# Redesigning a minibinder against TssJ

The target is the bacterial type VI secretion system lipoprotein TssJ: MGWFLSLCLLVAGCATDRRSMLSAQNSEASLEERWGIKVLSIRLSAEGHMIDFRYRVLDPEKAVPLFDRNIKPYLVDEATGAMFTVPEPPKIGALRNTRKPQSERNYFILFANPGRYMQKGKSVTVVVGDFRAEHLVVE

The starting binder: DEEFEKKVEELAEELLSKVIKVVLKRAKKGMSKEQIIKIIMNASIEVVGKYDLEDDLAAEVIKKLMSILVRVFEKYGLEGLEKLLQ

Modelled complex:
Amino acid sequence: MGWFLSLCLLVAGCATDRRSMLSAQNSEASLEERWGIKVLSIRLSAEGHMIDFRYRVLDPEKAVPLFDRNIKPYLVDEATGAMFTVPEPPKIGALRNTRKPQSERNYFILFANPGRYMQKGKSVTVVVGDFRAEHLVVE
Amino acid sequence: DEEFEKKVEELAEELLSKVIKVVLKRAKKGMSKEQIIKIIMNASIEVVGKYDLEDDLAAEVIKKLMSILVRVFEKYGLEGLEKLLQ
């Protein structure tokens, strides 16, 4: 009688752990499956005045929308709703890649961080049109 | 990669004077700190963007120029930038 109860508890515990792992894997797999990219990092740079988002293209055909120069990327502070944009001086195309993506290559988006308002440890979303990389923790 | 980082440092040193000249033409002593930092950022992007650099290299050079110029500006103001030209 007691052994069946112990077995049931073990199964319930394993199911909970696997569900949490599957949820995290599905989120990462969703970006790879839908957009053909893998997030590498999001970090403060330039004495805290820029935010550097790095990603790798795994499937260039799926990643094409990220490279559309008519779509302006932005970064959102999830706690406050504050938005951060890519600096675009008139003579320079972007601090982001807009050329045809290539497989197994790393790419970036540089956002301005006026006043150093964005800080390490904050949770953010990178947005490019329909693309959303959510719940990234700034390093 | 040590070769990549050395190239970033060399290009930043080479372009530093050009960026400072652009900043000093645009910045006025009545401007806020944030306005001048934006000028530094835009000048770094514009100057680096005139070269046919790979995207990763250009980004790292821009970030390096920003780090040098903002640090000097925040500590020593526009006079600090002028002294870097000398």

All structures and binding outcomes here are computed predictions, with no laboratory measurement behind them.

## Binder helices 2 and 3

Round 1 made three replacements in the binder: E46T and G49W in helix 2, and S67N in helix 3. E46 had rested against target P89, G49 had grazed target I92, and S67 had brushed target A46 and E47. The variant's predicted hold on the target was firmer, and it became the working design. On the target, T46 met I92, W49 lay against I92, L95 and T98, and N67 hydrogen-bonded to the backbone of A46 and E47. Covering greasy side chains with tryptophan plausibly helped, though no replacement was tested alone.

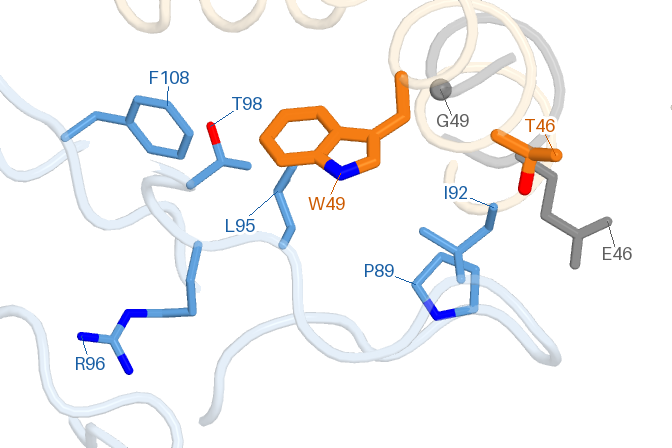
G49W and E46T near target P89, I92, L95 and T98, with old side chains gray, new ones orange and target residues blue. Only one of the repeated predictions is pictured each time, with dashes for its possible hydrogen bonds; only those that persist from model to model count as bonds in the text.

Round 2 tried I37L in helix 2 and D56W in helix 3. I37 had leaned on target H49, while D56 had hardly reached target N106. Predicted binding was judged far worse, and the pair was dropped. L37 kept its partner, and W56 met target R54, N106 and Y107. Trading a carboxylate for a bulky ring beside an arginine may have been costly.

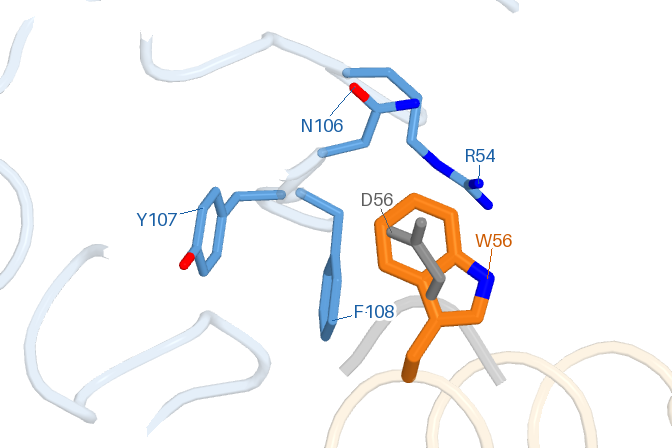
D56W beside target R54, N106, Y107 and F108.

Round 3 combined K50E, at a helix 2 position with no lasting target contact, and N67S, removing the asparagine bonded to target A46 and E47. The model reported improved binding, and both replacements entered the working design. E50 also lacked a steady partner, and S67 made only glancing contact. In the nearby binder loop, however, D52 gained a backbone hydrogen bond to target R99, and E54 a salt bridge to target R105. Extra negative charge may have suited this arginine-rich region.

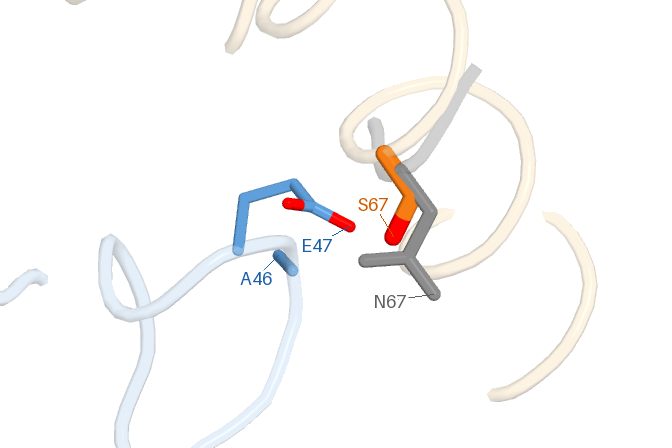
N67S beside target A46 and E47.

## The binder loop and its flanking helices

Round 4 paired L53I in the loop with M66E in helix 3. L53's backbone had hydrogen-bonded to target R99, and M66 had sat against target A46. The replacements sharply reduced predicted affinity and were discarded. The model could not place this binder reliably, so its contacts were unknown. A charge at a nonpolar contact was one plausible cause.

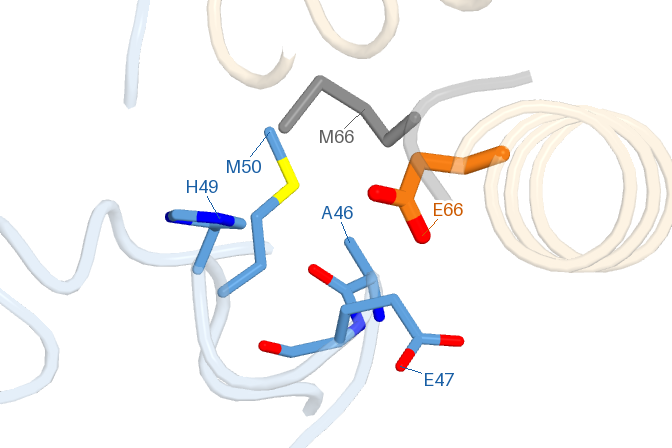
M66E near target A46, E47, H49 and M50.

Round 5 introduced I37M and D52E. Binder I37 had touched target H49, and binder D52 had held target R99 by a backbone hydrogen bond and a salt bridge. The pair produced looser modelled binding than the working design and was set aside. M37 still reached H49, but E52 had no steady partner, and L53 lost its backbone bond to R99. Glutamate preserved the charge, but its extra length apparently disturbed the loop.

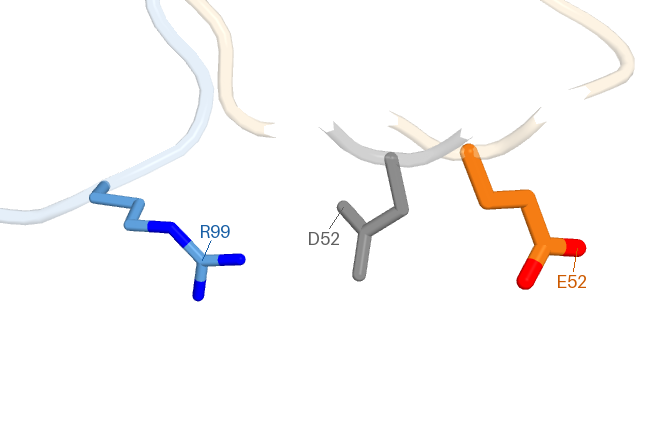
D52E beside target R99.

Round 6 tested I37V, E54R and S67A. The old residues had, respectively, touched target H49, formed a salt bridge with target R105, and skimmed target A46 and E47. The predicted interaction roughly kept the strength of the working design, which stayed unchanged. V37 and A67 preserved their contacts, while the new arginine faced a like charge in R105. That salt bridge seemed dispensable, perhaps because water already screened it.

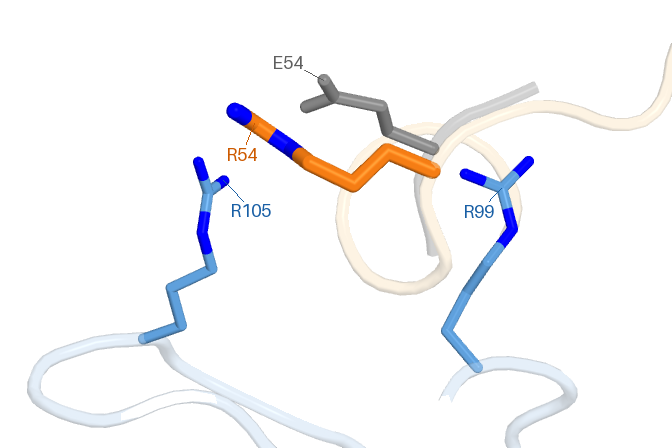
E54R near target R99 and R105.

## The helical faces from target E47 to F108

Round 7 made M41Q in helix 2 and R71T in helix 3. M41 had nestled among target H49, M50, P87 and A112, and R71 had formed a salt bridge with target E47. The computed hold was much looser, and neither replacement was kept. Q41 retained only M50 and P87, T71 scarcely reached E47, and the loop's backbone bonds to target R99 vanished. Either a polar amide in a greasy pocket or the missing salt bridge could have been responsible.

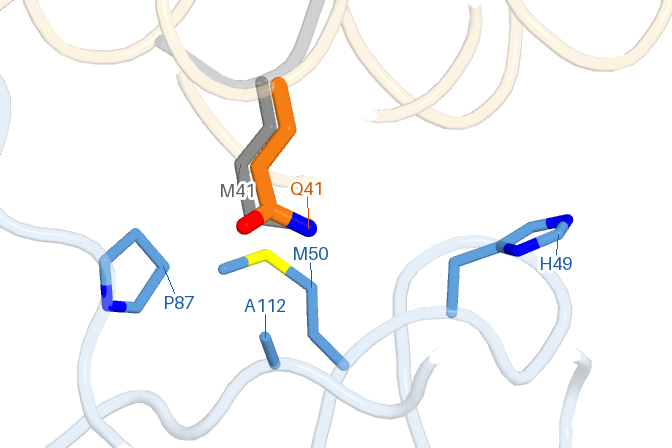
M41Q among target H49, M50, P87 and A112.

Round 8 changed helix 3 with D55Q and S67W. D55 had lain against target N97 and F108, and S67 had just brushed target A46 and E47. Binding was predicted to be far worse, so the working design stood. Q55 added contact with target Y107, and W67 hydrogen-bonded to E47. These gains did not explain the decline, though lost charge at 55 or bulk at 67 might have contributed.

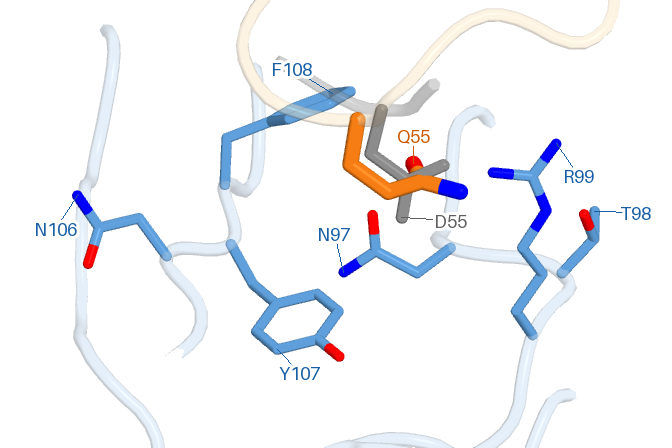
D55Q near target N97, Y107 and F108.

Round 9 brought I45M in helix 2 together with D55A. I45 had fitted against target P87, P89 and L95, and D55 against target N97 and F108. The model indicated severely impaired binding, and the pair was dropped. M45 exchanged P89 for target L110, A55 exchanged N97 for target Y107, and binder W49 lost target I92. Flexible methionine may have fitted this nonpolar surface less well than branched isoleucine, or alanine may have been too small and nonpolar.

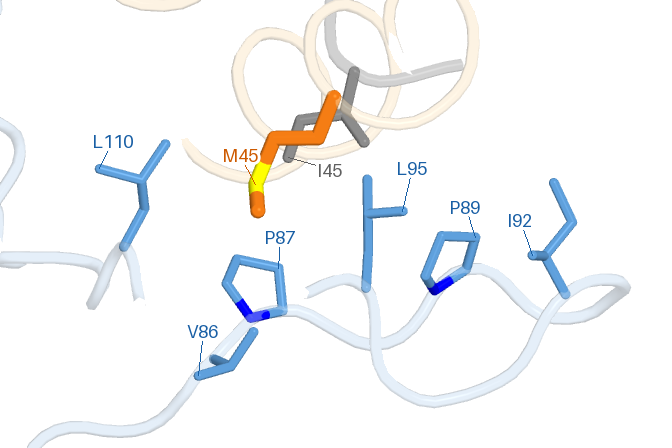
I45M among target P87, P89, I92, L95 and L110.

Round 10 tried L53D and R71K, altering a residue backbone-bonded to target R99 and the salt-bridge partner of target E47. The replacements greatly reduced expected affinity and were not retained. D53 formed a salt bridge with R99, but binder D52 lost its bonds there, E54 lost target R105, and K71 found no steady partner. The new acid seemingly just displaced its neighbor, while lysine did not reproduce arginine's pairing.

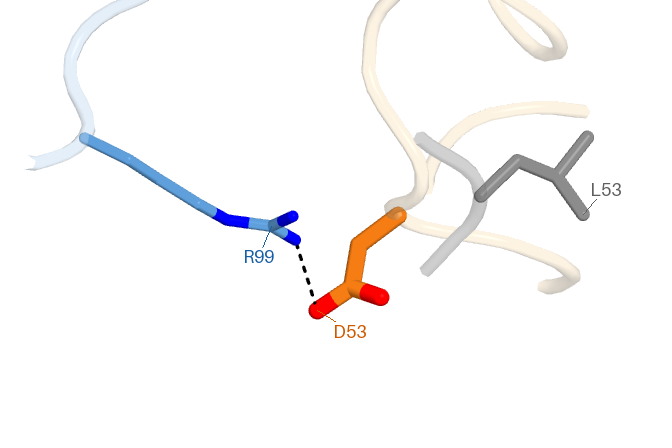
L53D beside target R99.

Round 11 combined E54F and M66L. E54 had paired with target R105, and M66 had touched target A46. Together they produced much looser predicted binding and were discarded. F54 lay against target R99, and L66 added target M50, but the loop lost its backbone bonds to R99. Since position 54 had tolerated arginine, the aromatic ring or the branched leucine seemed likelier culprits than the lost charge.

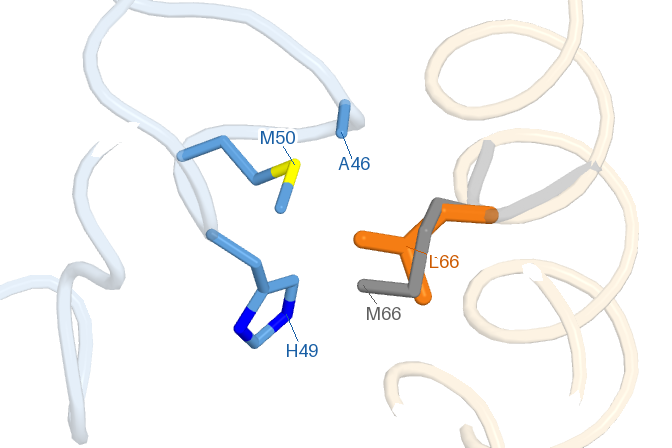
M66L near target A46, H49 and M50.

Round 12 introduced W49Y and S67Y. W49 had covered target I92, L95 and F108, whereas S67 had only skirted target A46 and E47. The modelled interaction lost much of its strength, leaving the working design in place. Y49 kept only L95, Y67 pressed against E47, and binder D52 lost its backbone bond to target R99. Tyrosine covered less nonpolar surface at 49, and a ring at 67 had again accompanied a steep decline.

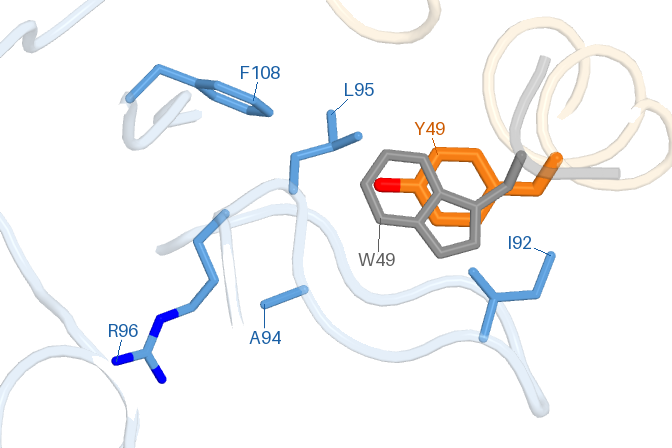
W49Y near target I92, L95 and F108.

Round 13 made D55F and E74L in helix 3. D55 had touched target N97 and F108, while E74 had a hydrogen bond to target H49 and a salt bridge to target R116. The predicted hold was far looser, and both were dropped. F55 kept aspartate's neighbors, L74 only grazed H49, and the loop lost bonds to target R99 and R105. Greasy side chains probably suited these partly polar surroundings poorly.

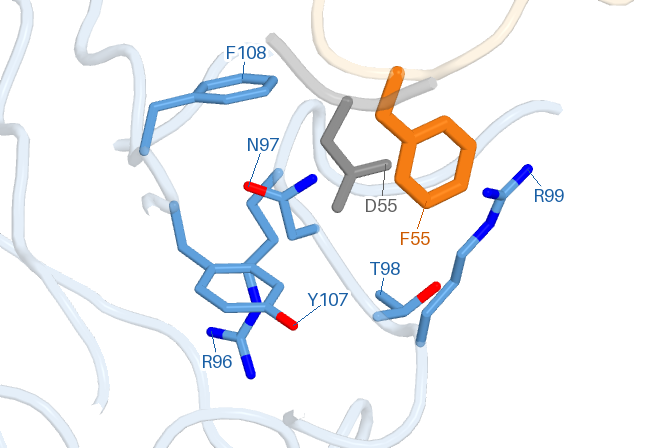
D55F near target N97, R99 and F108.

Round 14 tested N42Q in helix 2 with L53S and D55I. The old residues had contacted target P89, R99, and N97 with F108, respectively. Computed binding was judged far worse, and none was kept. Q42 and S53 had no lasting partners, I55 retained only F108, and binder D52 let go of R99. The losses were too widespread to blame on one replacement.

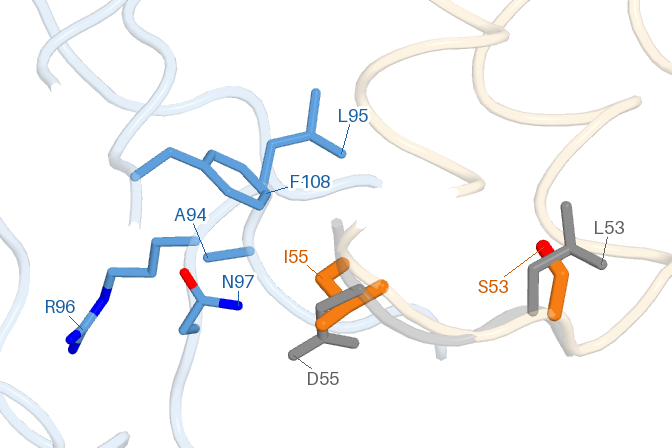
D55I and L53S near target L95, R96, N97 and F108, with the old binder laid onto the new pose.

## Around target I92, R96 and F108

Round 15 paired W49G with D55E. W49 had covered target I92, L95 and F108, and D55 had met target N97 and F108. The model reported improved binding, and this became the working design. The binder shifted: G49 made a backbone-to-backbone hydrogen bond with target K91, and E55 lay along target R96 and F108. Binder D56 gained a hydrogen bond to target N97 and A58 reached I92, although M41 lost target M50, P87 and A112. Removing the ring may have let the backbones approach, but glutamate's contribution could not be separated.

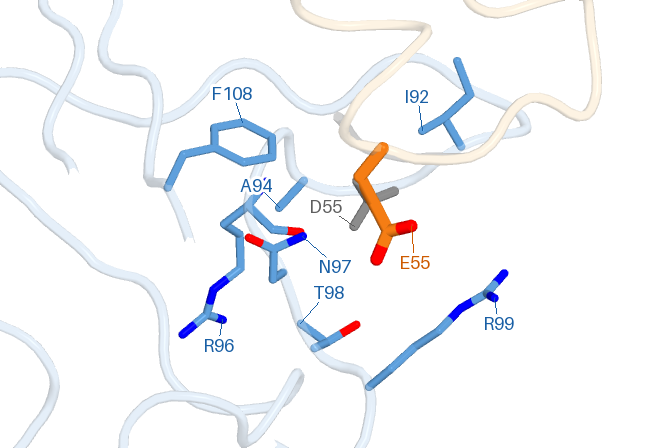
D55E near target R96, N97 and F108, with the old binder laid onto the new pose.

Round 16 neutralized two acids through E55Q and E74Q. E55 had touched target R96 and F108, and E74 had paired with target R116. The replacements were about neutral for predicted affinity and were not adopted. Q74 hardly reached R116, but Q55 hydrogen-bonded to target T98 and the backbone of target A94 and R96, perhaps compensating. Neither charge appeared essential here, which cast further suspicion on W67 in round 8, although the pose had since changed.

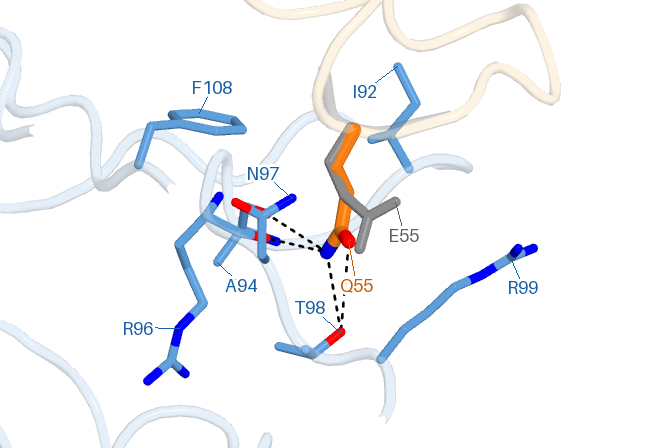
E55Q near target I92, A94, R96 and T98.

Round 17 made G49W along with A59W and I62F in helix 3. G49 had bonded to target K91's backbone, A59 had touched target F108, and I62 target L95. The trio produced far looser predicted binding and was discarded. On the target, W49 met I92, W59 met L95 and F108, and F62 met M50, L95 and L110. The binder moved again, losing the K91 bond and E54's salt bridge with target R99. Three large rings probably crowded the interface.

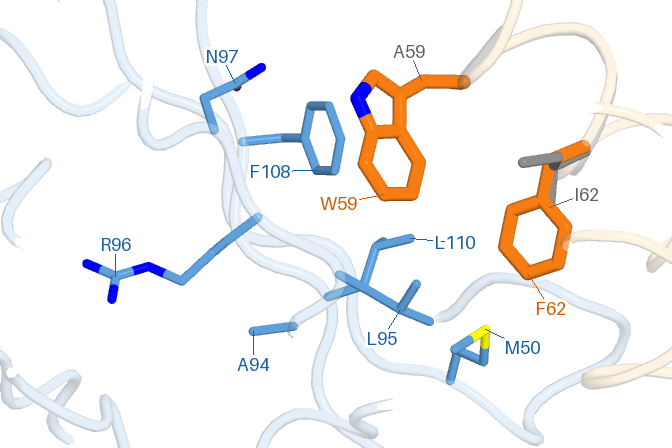
A59W and I62F near target M50, L95, F108 and L110, with the old binder laid onto the new pose.

## The whole interface

The best design came from round 15: DEEFEKKVEELAEELLSKVIKVVLKRAKKGMSKEQIIKIIMNASITVVGEYDLEEDLAAEVIKKLMSILVRVFEKYGLEGLEKLLQ

It differed from the start only by E46T, K50E and D55E, yet was predicted to bind far better, with a confidently modelled interface.

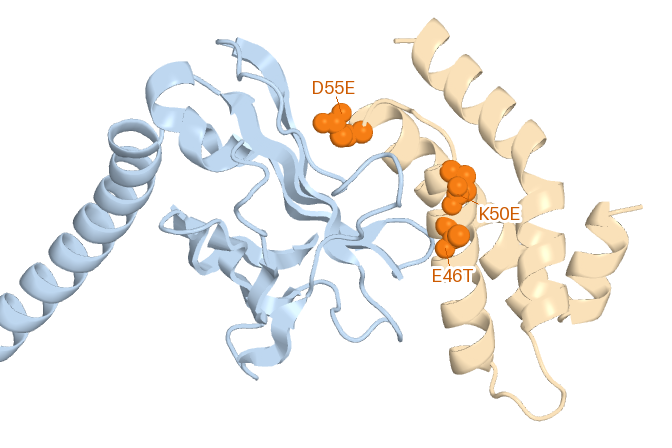
The final complex, with the target pale blue, the binder pale orange and side chains that differ from the start as orange spheres.

Because replacements always came in groups, single-position preferences remained inferences. The predictions favored nonpolar binder side chains of moderate size: I37 and M41 against target H49, I45 against P87 and P89, I62 against L95, and M66 against A46, H49 and M50. Small A58 and A59 sat against target I92 and F108. Tryptophan at 49 served in the earlier pose, but the best design used glycine beside target K91.

Around this core, the predictions favored an acidic binder stretch near target R96, N97 and R99, with glutamate or glutamine at 55 and aspartate at 56. Binder E60, K63, R71 and E74 paired with target R54, D52, E47 and R116, respectively, although 74 tolerated glutamine.

The predictions argued against aromatic rings at binder positions 56, 59, 62 and 67, nonpolar residues at 55, polar ones at 41 and 66, and replacing L53 or R71. Added contacts alone were a poor guide, since they often came with the loss of hydrogen bonds elsewhere.